# Nanobody substitutions against an Acetobacter Panacea domain protein

The target is the antitoxin SocA-like Panacea domain-containing protein from Acetobacter.

Target sequence: MADVKEVAKWFLAAVDRQSGEAITHLKLQKLIYYAQAWYLALEKQALFPDHLEAWAHGPVCRAVYETYRDYGWDALPAPDDGIDLLQCEIDHLEMVMDAYGDMSAKKLEHLTHREEPWMEARGDLPAEARCNKKISQSTMASFYTQVYQSAQADG

Starting nanobody, numbered sequentially along the chain: QVQLQESGGGLVQAGGSLRLSCTTSGLSRIGSILSWFRQAPGEEREFVGAIRWLIGLTDYADSVKGRFTISRDNAKNTFYLQMNSLKTEDTAVYYCAARKRRRFSRGYEYDYWGQGTQVTVSS

Co-folded model of the target and the binder:
């Protein structure tokens, strides 16, 4: 399994800062969530051991939250050290970045709010309520497998 | 390396329906945004719609919203344009296109293009 902090650094390094692109903590957390979710769906195993919690603004990895909390709403800097990931992990993260990386943090938050894994963990809680319940990895695997397959109905 | 082939074009009466297919090869290595464009004689090529292959999320030009639907079949490496309530204004050569990178708008910076298929809508 990968270290989730190395996954975070990879996304921070992947931002094209010379073009003026930036990434906030909120967007980073959504990308990390989708990296785990799609690895569970496509590779049938977890990318990293850390849990995702169903916070009000979407899924959060607490270890990543603690690492970057002091930046508040500010853009996060590029990493200043090397990234220790396997090539198959990097290939997966590139796919996630290709699929989601041009979306705003608010668009990504909205997507997670309409998807079963986050909703299941929230249960009947109001959307704005605080919640730290773990998002089920089995639900993530099954839901995103179904998303991947859902256009198959025409074939 | 990436190859795109359209099919399903033809002649159809106004109000009718037609489904275009785009069969892809090599796509899973390059990226995730597939699009349909069209070009009428004497006109600039215009965006019709796009799908983000992995997640199935679609986007459409205003002129076709509610009438056209894009879908995909991962097993067949094929994506589709279902065209309903066709109008004579929809007459054009239709192209499928794929983007290697997702960082740009639907602003027509596609790396790979098919050869096109003619759609003719008669009144």
């Amino acid at each position: 399994m990968a270290d989730v902090k190395e996954v975070a650094k990879w996304f921070l390094a992947a931002v094209d800062r010379q073009s003026g692109e930036a990434i906030t903590h909120l967007k980073l957390q959504k990308l990390i969530y989708y990296a785990q979710a799609w690895y569970l769906a496509l590779e049938k195993q977890a990318l990293f051991p850390d849990h995702l919690e169903a916070w009000a603004h979407g899924p959060v990895c607490r270890a990543v939250y603690e690492t970057y909390r002091d930046y508040g709403w500010d853009a996060l800097p590029a990493p200043d050290d090397g990234i220790d990931l396997l090539q198959c992990e990097i290939d997966h993260l590139e796919m996630v970045m290709d699929a989601y990386g041009d979306m705003s943090a608010k668009k990504l938050e909205h997507l997670t709010h309409r998807e079963e894994p986050w909703m299941e963990a929230r249960g009947d809680l109001p959307a704005e309520a605080r919640c730290n319940k773990k998002i089920s990895q089995s639900t993530m695997a099954s839901f995103y497998t179904q998303v991947y397959q859902s256009a198959q109905a025409d074939g | 390396q990436v190859q795109l082939q359209e099919s399903g074009g033809g002649l159809v009466q106004a109000g009718g329906s037609l489904r275009l297919s785009c069969t892809t090869s090599g796509l899973s290595r390059i990226g995730s945004i597939l699009s349909w464009f069209r070009q009428a004689p004497g006109e600039e090529r215009e965006f019709v719609g796009a799908i983000r292959w992995l997640i199935g999320l679609t986007d459409y030009a205003d002129s076709v919203k509610g009438r056209f639907t894009i879908s995909r079949d991962n097993a067949k490496n094929t994506f589709y344009l279902q065209m309903n309530s066709l109008k004579t204004e929809d007459t054009a050569v239709y192209y499928c296109a794929a983007r290697k990178r997702r960082r740009f708008s639907r602003g027509y910076e596609y790396d790979y293009w098919g050869q096109g298929t003619q759609v003719t809508v008669s009144s």

All structures here are computed rather than measured, so read every effect on binding as a prediction.

## Candidate 1

Q: Is L54I/I55P a neutral change for predicted binding?

A: No, it is highly detrimental, and the starting design remains the parent sequence. In the binder's CDR2, L54 packs against target W38, M95, A99 and Y148, while I55 lies against W38 and Y100. The candidate yields no reliable pose. Altered branching or proline's backbone constraint could spoil this hydrophobic fit, but their effects cannot be separated.

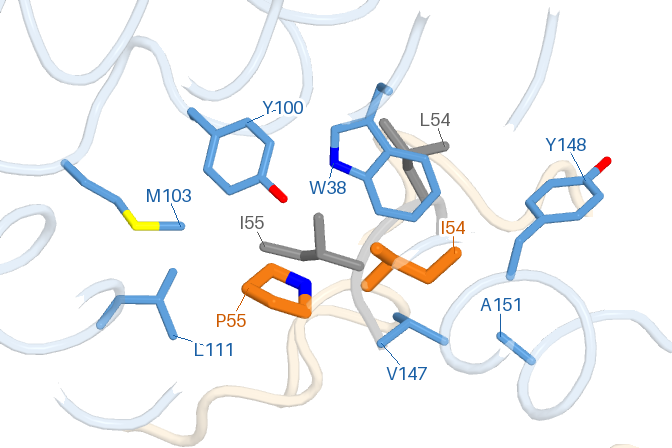
L54I/I55P near target W38, Y100 and Y148, with old side chains gray, new ones orange and target residues blue. Here and below, any dashes link polar atoms that lie close in one sampled model; the text follows the consensus of the predictions, so the two can differ.

## Candidate 2

Q: Is L54V bad news for modelled binding?

A: Yes, predicted binding suffers, so L54 stays. Valine keeps target W38, M95 and Y148 but loses A99. As the pose shifts, binder I30 and F104 pick up target M95 and D16 respectively, while binder R102 leaves M97. The shorter side chain probably fills this hydrophobic site less completely.

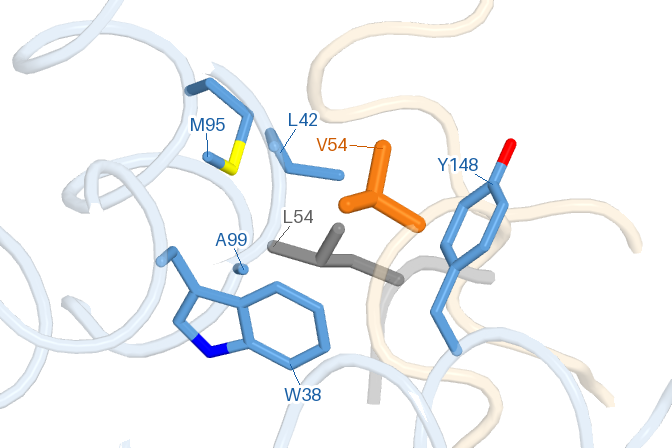
L54V with target W38, M95, A99 and Y148.

## Candidate 3

Q: Can you tell me if I30K compromises predicted binding?

A: It doesn't; it strengthens it, and this candidate becomes the parent sequence. In CDR1, I30 has no steady contact, whereas lysine grazes target D91 and D98. The binder repositions, gaining a backbone hydrogen bond from G56 to target A153 and packing from S71 to A151, though binder R102 loses M97. A positive charge near acidic residues may help, as may the new pose.

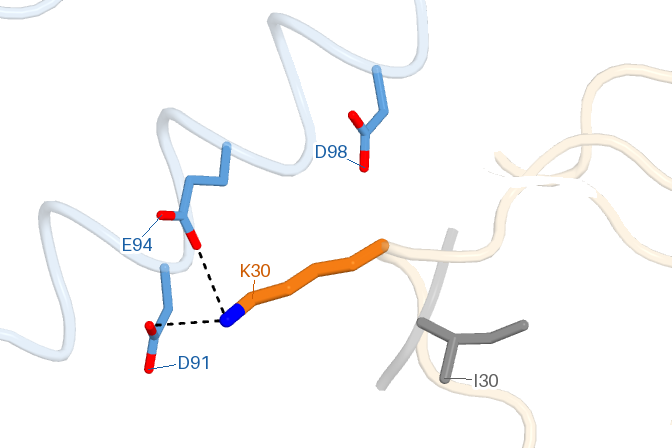
I30K with target D91, E94 and D98.

## Candidate 4

Q: How would you characterise the impact of R106Y on the modelled bound state?

A: It is essentially unaltered, and the parent sequence is kept. Neither arginine nor tyrosine at this CDR3 position holds a steady target contact, which probably explains why trading a charge for a ring matters so little.

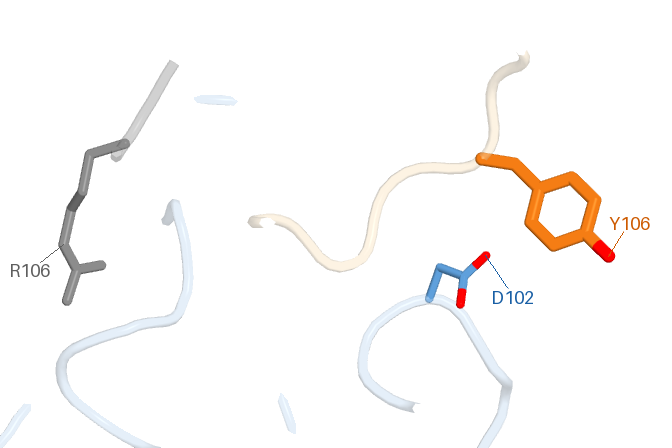
R106Y with target D102.

## Candidate 5

Q: Is R101K/F104G neutral as far as predicted binding goes?

A: Yes, roughly neutral, and it is not carried forward. In CDR3, R101 packs against target M97 and D98, while lysine only brushes D98. Position 104 has no lasting contact either way. Binder R102 gains a salt bridge to target E21 and packing on G101, possibly offsetting the loss.

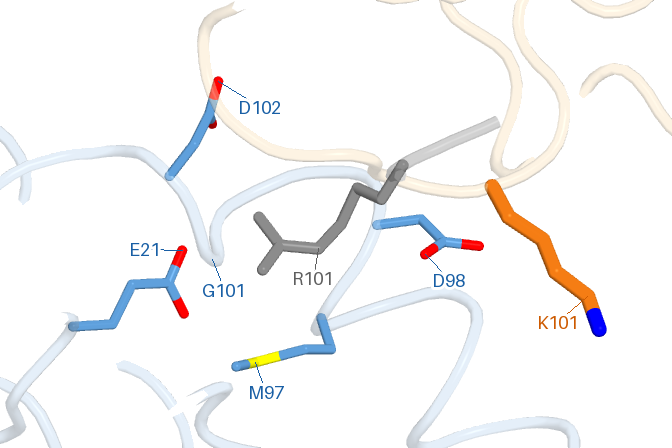
R101K with target E21, M97, D98 and D102.

## Candidate 6

Q: Does K30R/R52N spell bad news for predicted binding?

A: Yes, it suffers badly, and the parent sequence stands. In CDR2, R52 hydrogen-bonds to the backbone of target A99, forms a salt bridge with D102 and packs on M103. Asparagine merely rests against A99. R30 trades lysine's light contacts for a salt bridge to target E43, but in the shifted pose binder L54, G56 and S71 lose A99, A153 and A151 respectively. Losing R52's interactions is a plausible cause, though this pair cannot establish it.

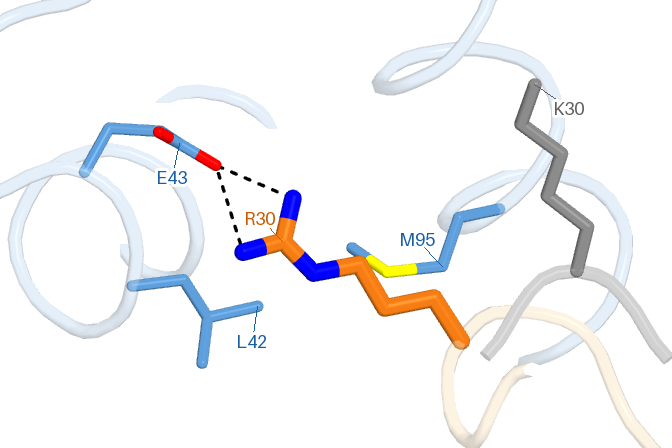
K30R with target L42, E43 and M95.

## Candidate 7

Q: Would you expect I55R/R101Y to compromise binding?

A: Yes, severely in the prediction, so both are dropped. No dependable pose emerges. Arginine puts a charge where binder I55 meets the rings of target W38 and Y100, while tyrosine removes a positive charge beside target D98. Either could be responsible.

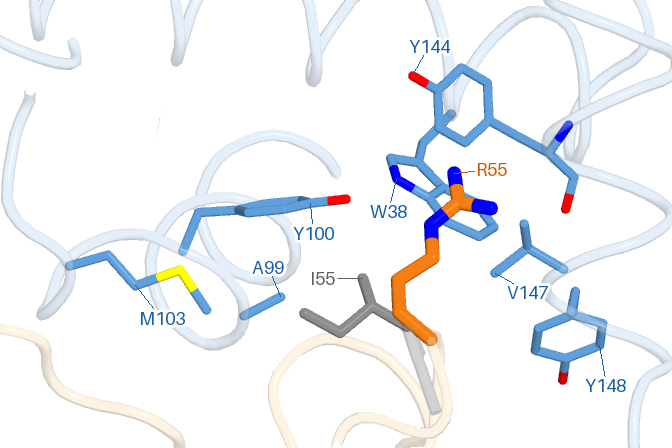
I55R, overlaid on the parent pose, with target W38, A99 and Y100.

## Candidate 8

Q: What impact does R103P have on the modelled bound state?

A: Hardly any, and the parent sequence is unchanged. In CDR3, R103 only skims target D16, and proline only skims target D102. This position seems peripheral enough to accept even a rigid residue.

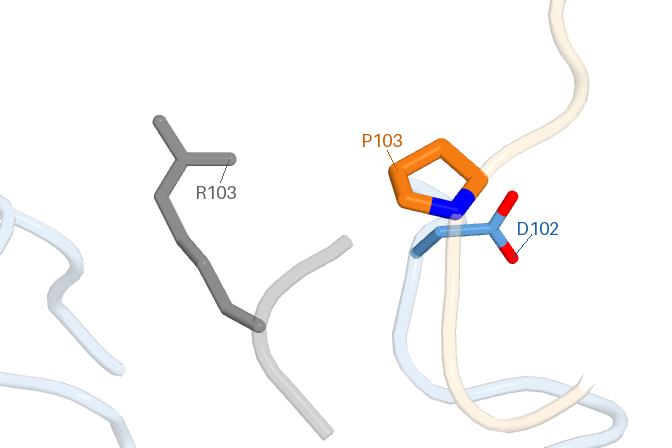
R103P with target D102.

## Candidate 9

Q: Is L57G/R101H/R106G a neutral change for predicted binding?

A: No, it is very detrimental and is discarded. The model cannot place the binder with confidence. Glycine removes the CDR2 side chain that packs on target L111 and A153, and histidine shortens the one against M97 and D98. Binder R106 has no steady contact to lose, making the other substitutions likelier causes.

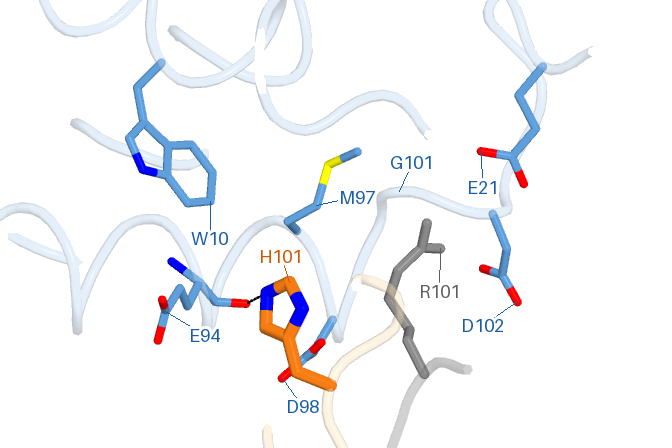
R101H with target M97, D98 and D102.

## Candidate 10

Q: Is R52Y bad news for predicted binding?

A: Yes, very bad, and R52 stays. This substitution alone leaves no trustworthy pose. Tyrosine cannot form a salt bridge with target D102, and its stiff ring is probably a poor substitute for the flexible arginine that reaches the A99 backbone and M103.

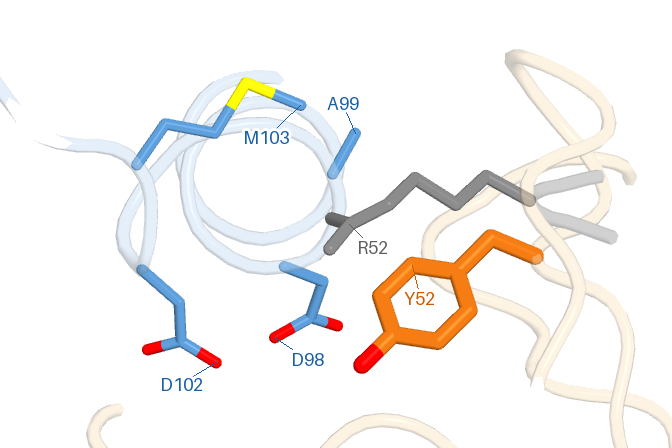
R52Y with target A99, D102 and M103.

## Candidate 11

Q: Can you tell me whether R106I compromises modelled binding?

A: No, predicted binding is intact but no better, so the parent sequence remains. The pose moves, yet isoleucine, like arginine, forms no stable target contact. Position 106 again looks indifferent to side-chain chemistry.

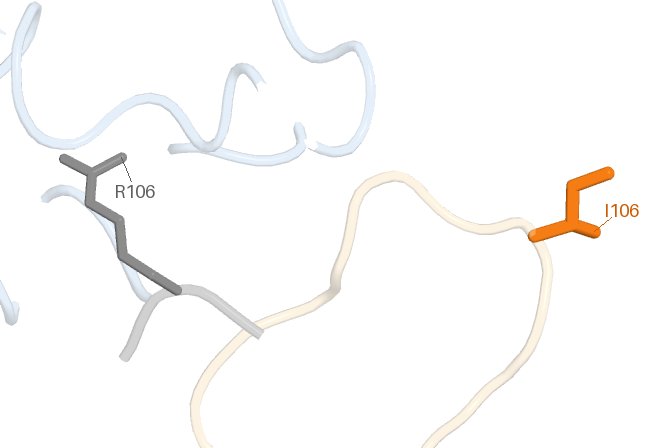
R106I, with no target residue close enough to be drawn.

## Candidate 12

Q: How would you characterise the impact of R52T on the predicted bound state?

A: It is greatly destabilised, and the substitution is rejected. Threonine packs on target A99 but loses arginine's hydrogen bond, salt bridge and M103 contact. The pose shifts, pulling binder L54 off W38, A99 and Y148. New contacts from binder I55, L57 and R72, to M95, Y100 and A151 respectively, do not compensate. With asparagine and tyrosine also faring poorly, arginine's reach and charge appear to anchor CDR2.

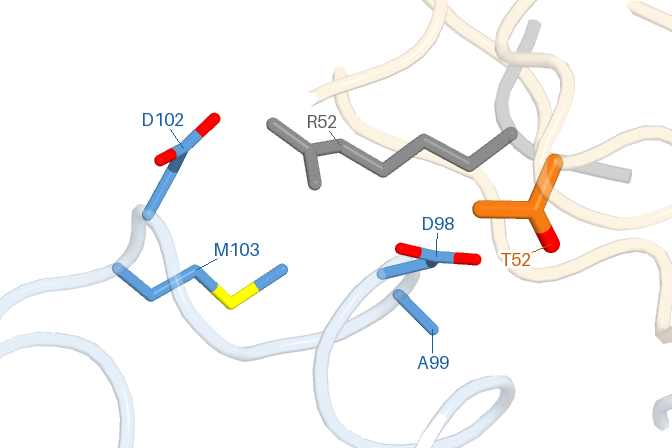
R52T with target A99, D102 and M103.

## Candidate 13

Q: Is R103K neutral for modelled binding?

A: Yes, about neutral, and it is not adopted. A faint contact with target D16 gives way to an equally faint one with E21. Since proline scores no differently here, the positive charge probably contributes little.

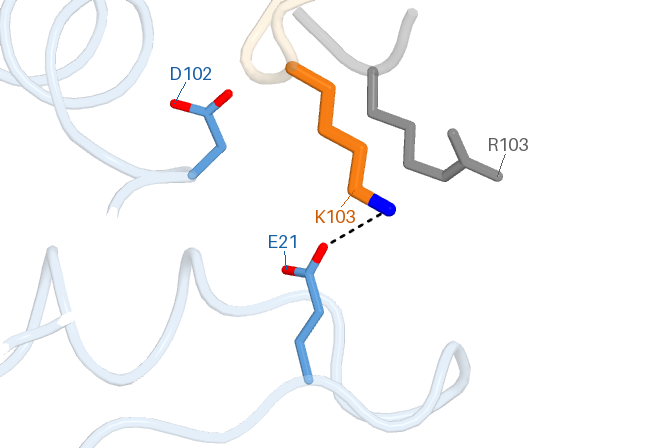
R103K with target E21 and D102.

## Candidate 14

Q: Does L54P/G56N/R101A mean bad news for predicted binding?

A: Yes, it falls sharply, and the parent sequence holds. No credible pose is found. Proline replaces the leucine nestled among target W38, M95, A99 and Y148; asparagine adds bulk where the binder's backbone bonds to A153; and alanine gives up reach toward M97 and D98. No single substitution can be blamed.

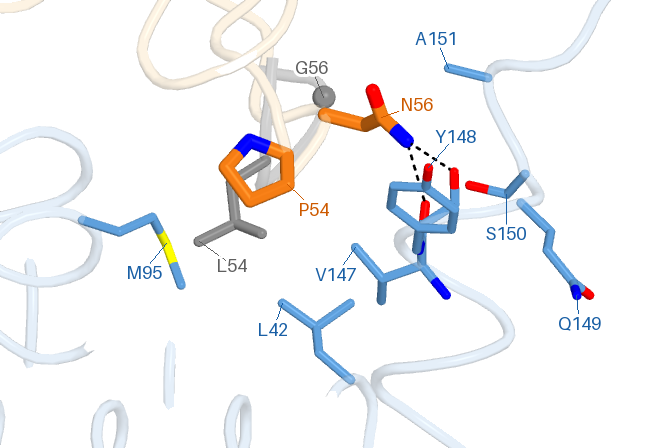
L54P/G56N with target M95, V147, Y148 and A151.

## Candidate 15

Q: Does G56D/R101N compromise predicted binding?

A: Yes, heavily, so neither is kept. The binder's placement becomes uncertain. Glycine may permit the backbone shape that pairs with target A153, while R101 offers length and positive charge beside D98. This candidate removes both features, leaving their separate importance unresolved.

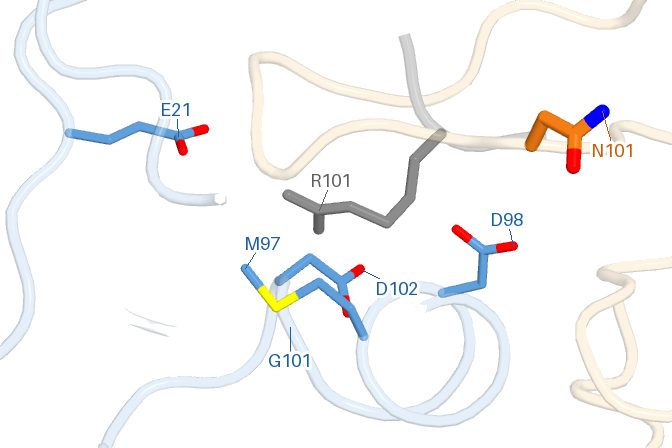
R101N, overlaid on the parent pose, with target M97, D98 and D102.

## Candidate 16

Q: What does R29S/R106G do to the modelled bound state?

A: It stabilises it, giving a new parent sequence. In CDR1, R29 lightly touches target M95, and serine lightly touches M95 and D98. Position 106 still has no steady contact. The shifted pose actually loses binder G56's bond to target A153, along with S71's packing and R72's backbone pairing with A151. These contacts do not explain the gain.

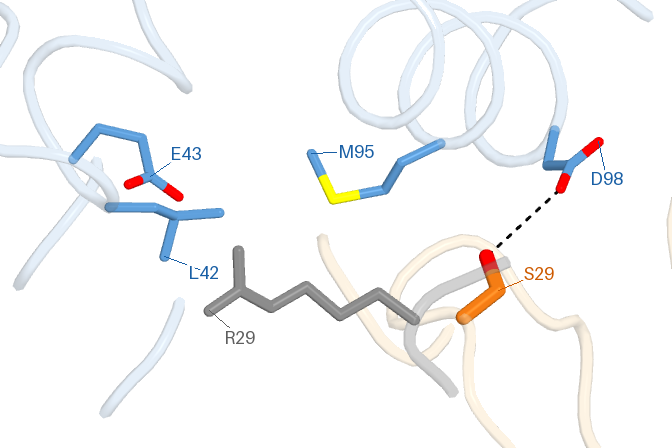
R29S with target L42, E43, M95 and D98.

## Candidate 17

Q: Is G31F/L54I a neutral change for predicted binding?

A: No, it is strongly detrimental and is set aside. In CDR1, G31 grazes target M95, D98 and A99, but phenylalanine grazes only D98. I54 loses A99, as valine does. In the new pose, binder R72 gains backbone bonds to target A151 and A153, and Y80 packs on A153. However, binder K30 loses its packing on M95 and Y148, and N74 its hydrogen bond to Y148. Crowding at 31, branching at 54 or both may be at fault.

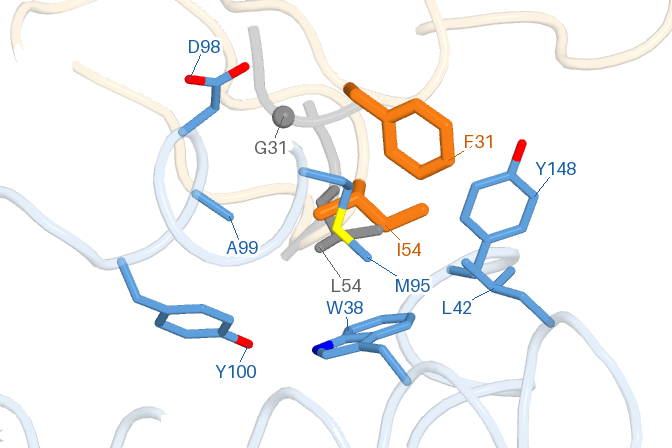
G31F/L54I with target W38, M95, D98, A99 and Y148.

## Candidate 18

Q: Is S29Y/S32N/G106R bad news for predicted binding?

A: No, good news: it rises, and all three substitutions are kept. Where serine barely reaches, Y29 packs on target M95 and hydrogen-bonds to D98. Positions 32 and 106 have no steady contact before or after. As the pose adjusts, binder I55 gains target A99, G56 regains A153 and S71 regains A151, while R52 loses M103. Tyrosine's ring and hydroxyl suit this mixed surface, though its contribution is not isolated.

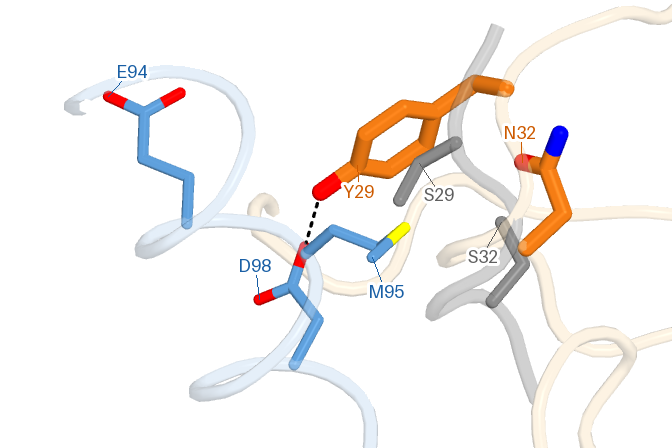
S29Y/S32N with target E94, M95 and D98.

## The resulting design

Candidate 18 is the best overall, with a confidently modelled interface and far better predicted binding than the start. Its net substitutions are R29Y/I30K/S32N.

Final sequence: QVQLQESGGGLVQAGGSLRLSCTTSGLSYKGNILSWFRQAPGEEREFVGAIRWLIGLTDYADSVKGRFTISRDNAKNTFYLQMNSLKTEDTAVYYCAARKRRRFSRGYEYDYWGQGTQVTVSS

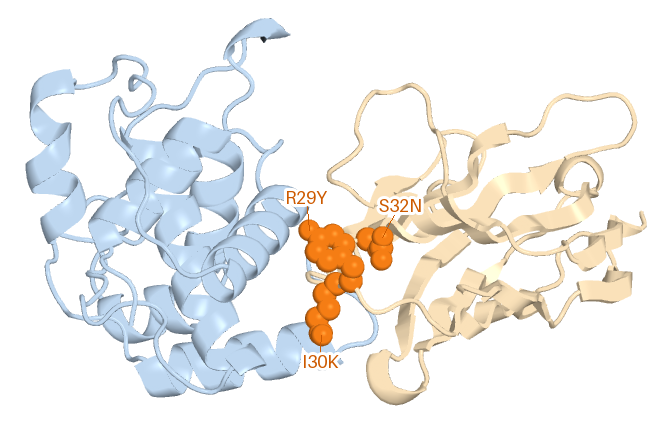
The final complex, with the target pale blue, the binder pale orange and side chains that differ from the start as orange spheres.

## What this target wants from a binder

The predictions favor a CDR2 with arginine at 52, bonding to the target's A99 backbone and D102, and hydrophobic L54 and I55 covering target W38, M95, A99, Y100 and Y148. In CDR1 they favor K30, which ends up against target L42, M95 and Y148, and, less certainly, Y29 spanning M95 and D98.

Binder G56 and framework S71, R72 and N74 hold the target's V147 to A153 stretch, largely through hydrogen bonds to its backbone. In CDR3, a long positive side chain at 101 appears to suit target D98 and D102. Binder positions 103 and 106 tolerate varied chemistry.

The predictions argue most directly against replacing R52 or shortening L54. They also discourage bulk at 31 or 56, proline at 54 or 55, charge at 55, glycine at 57 and uncharged residues at 101, although those warnings rest only on combined substitutions.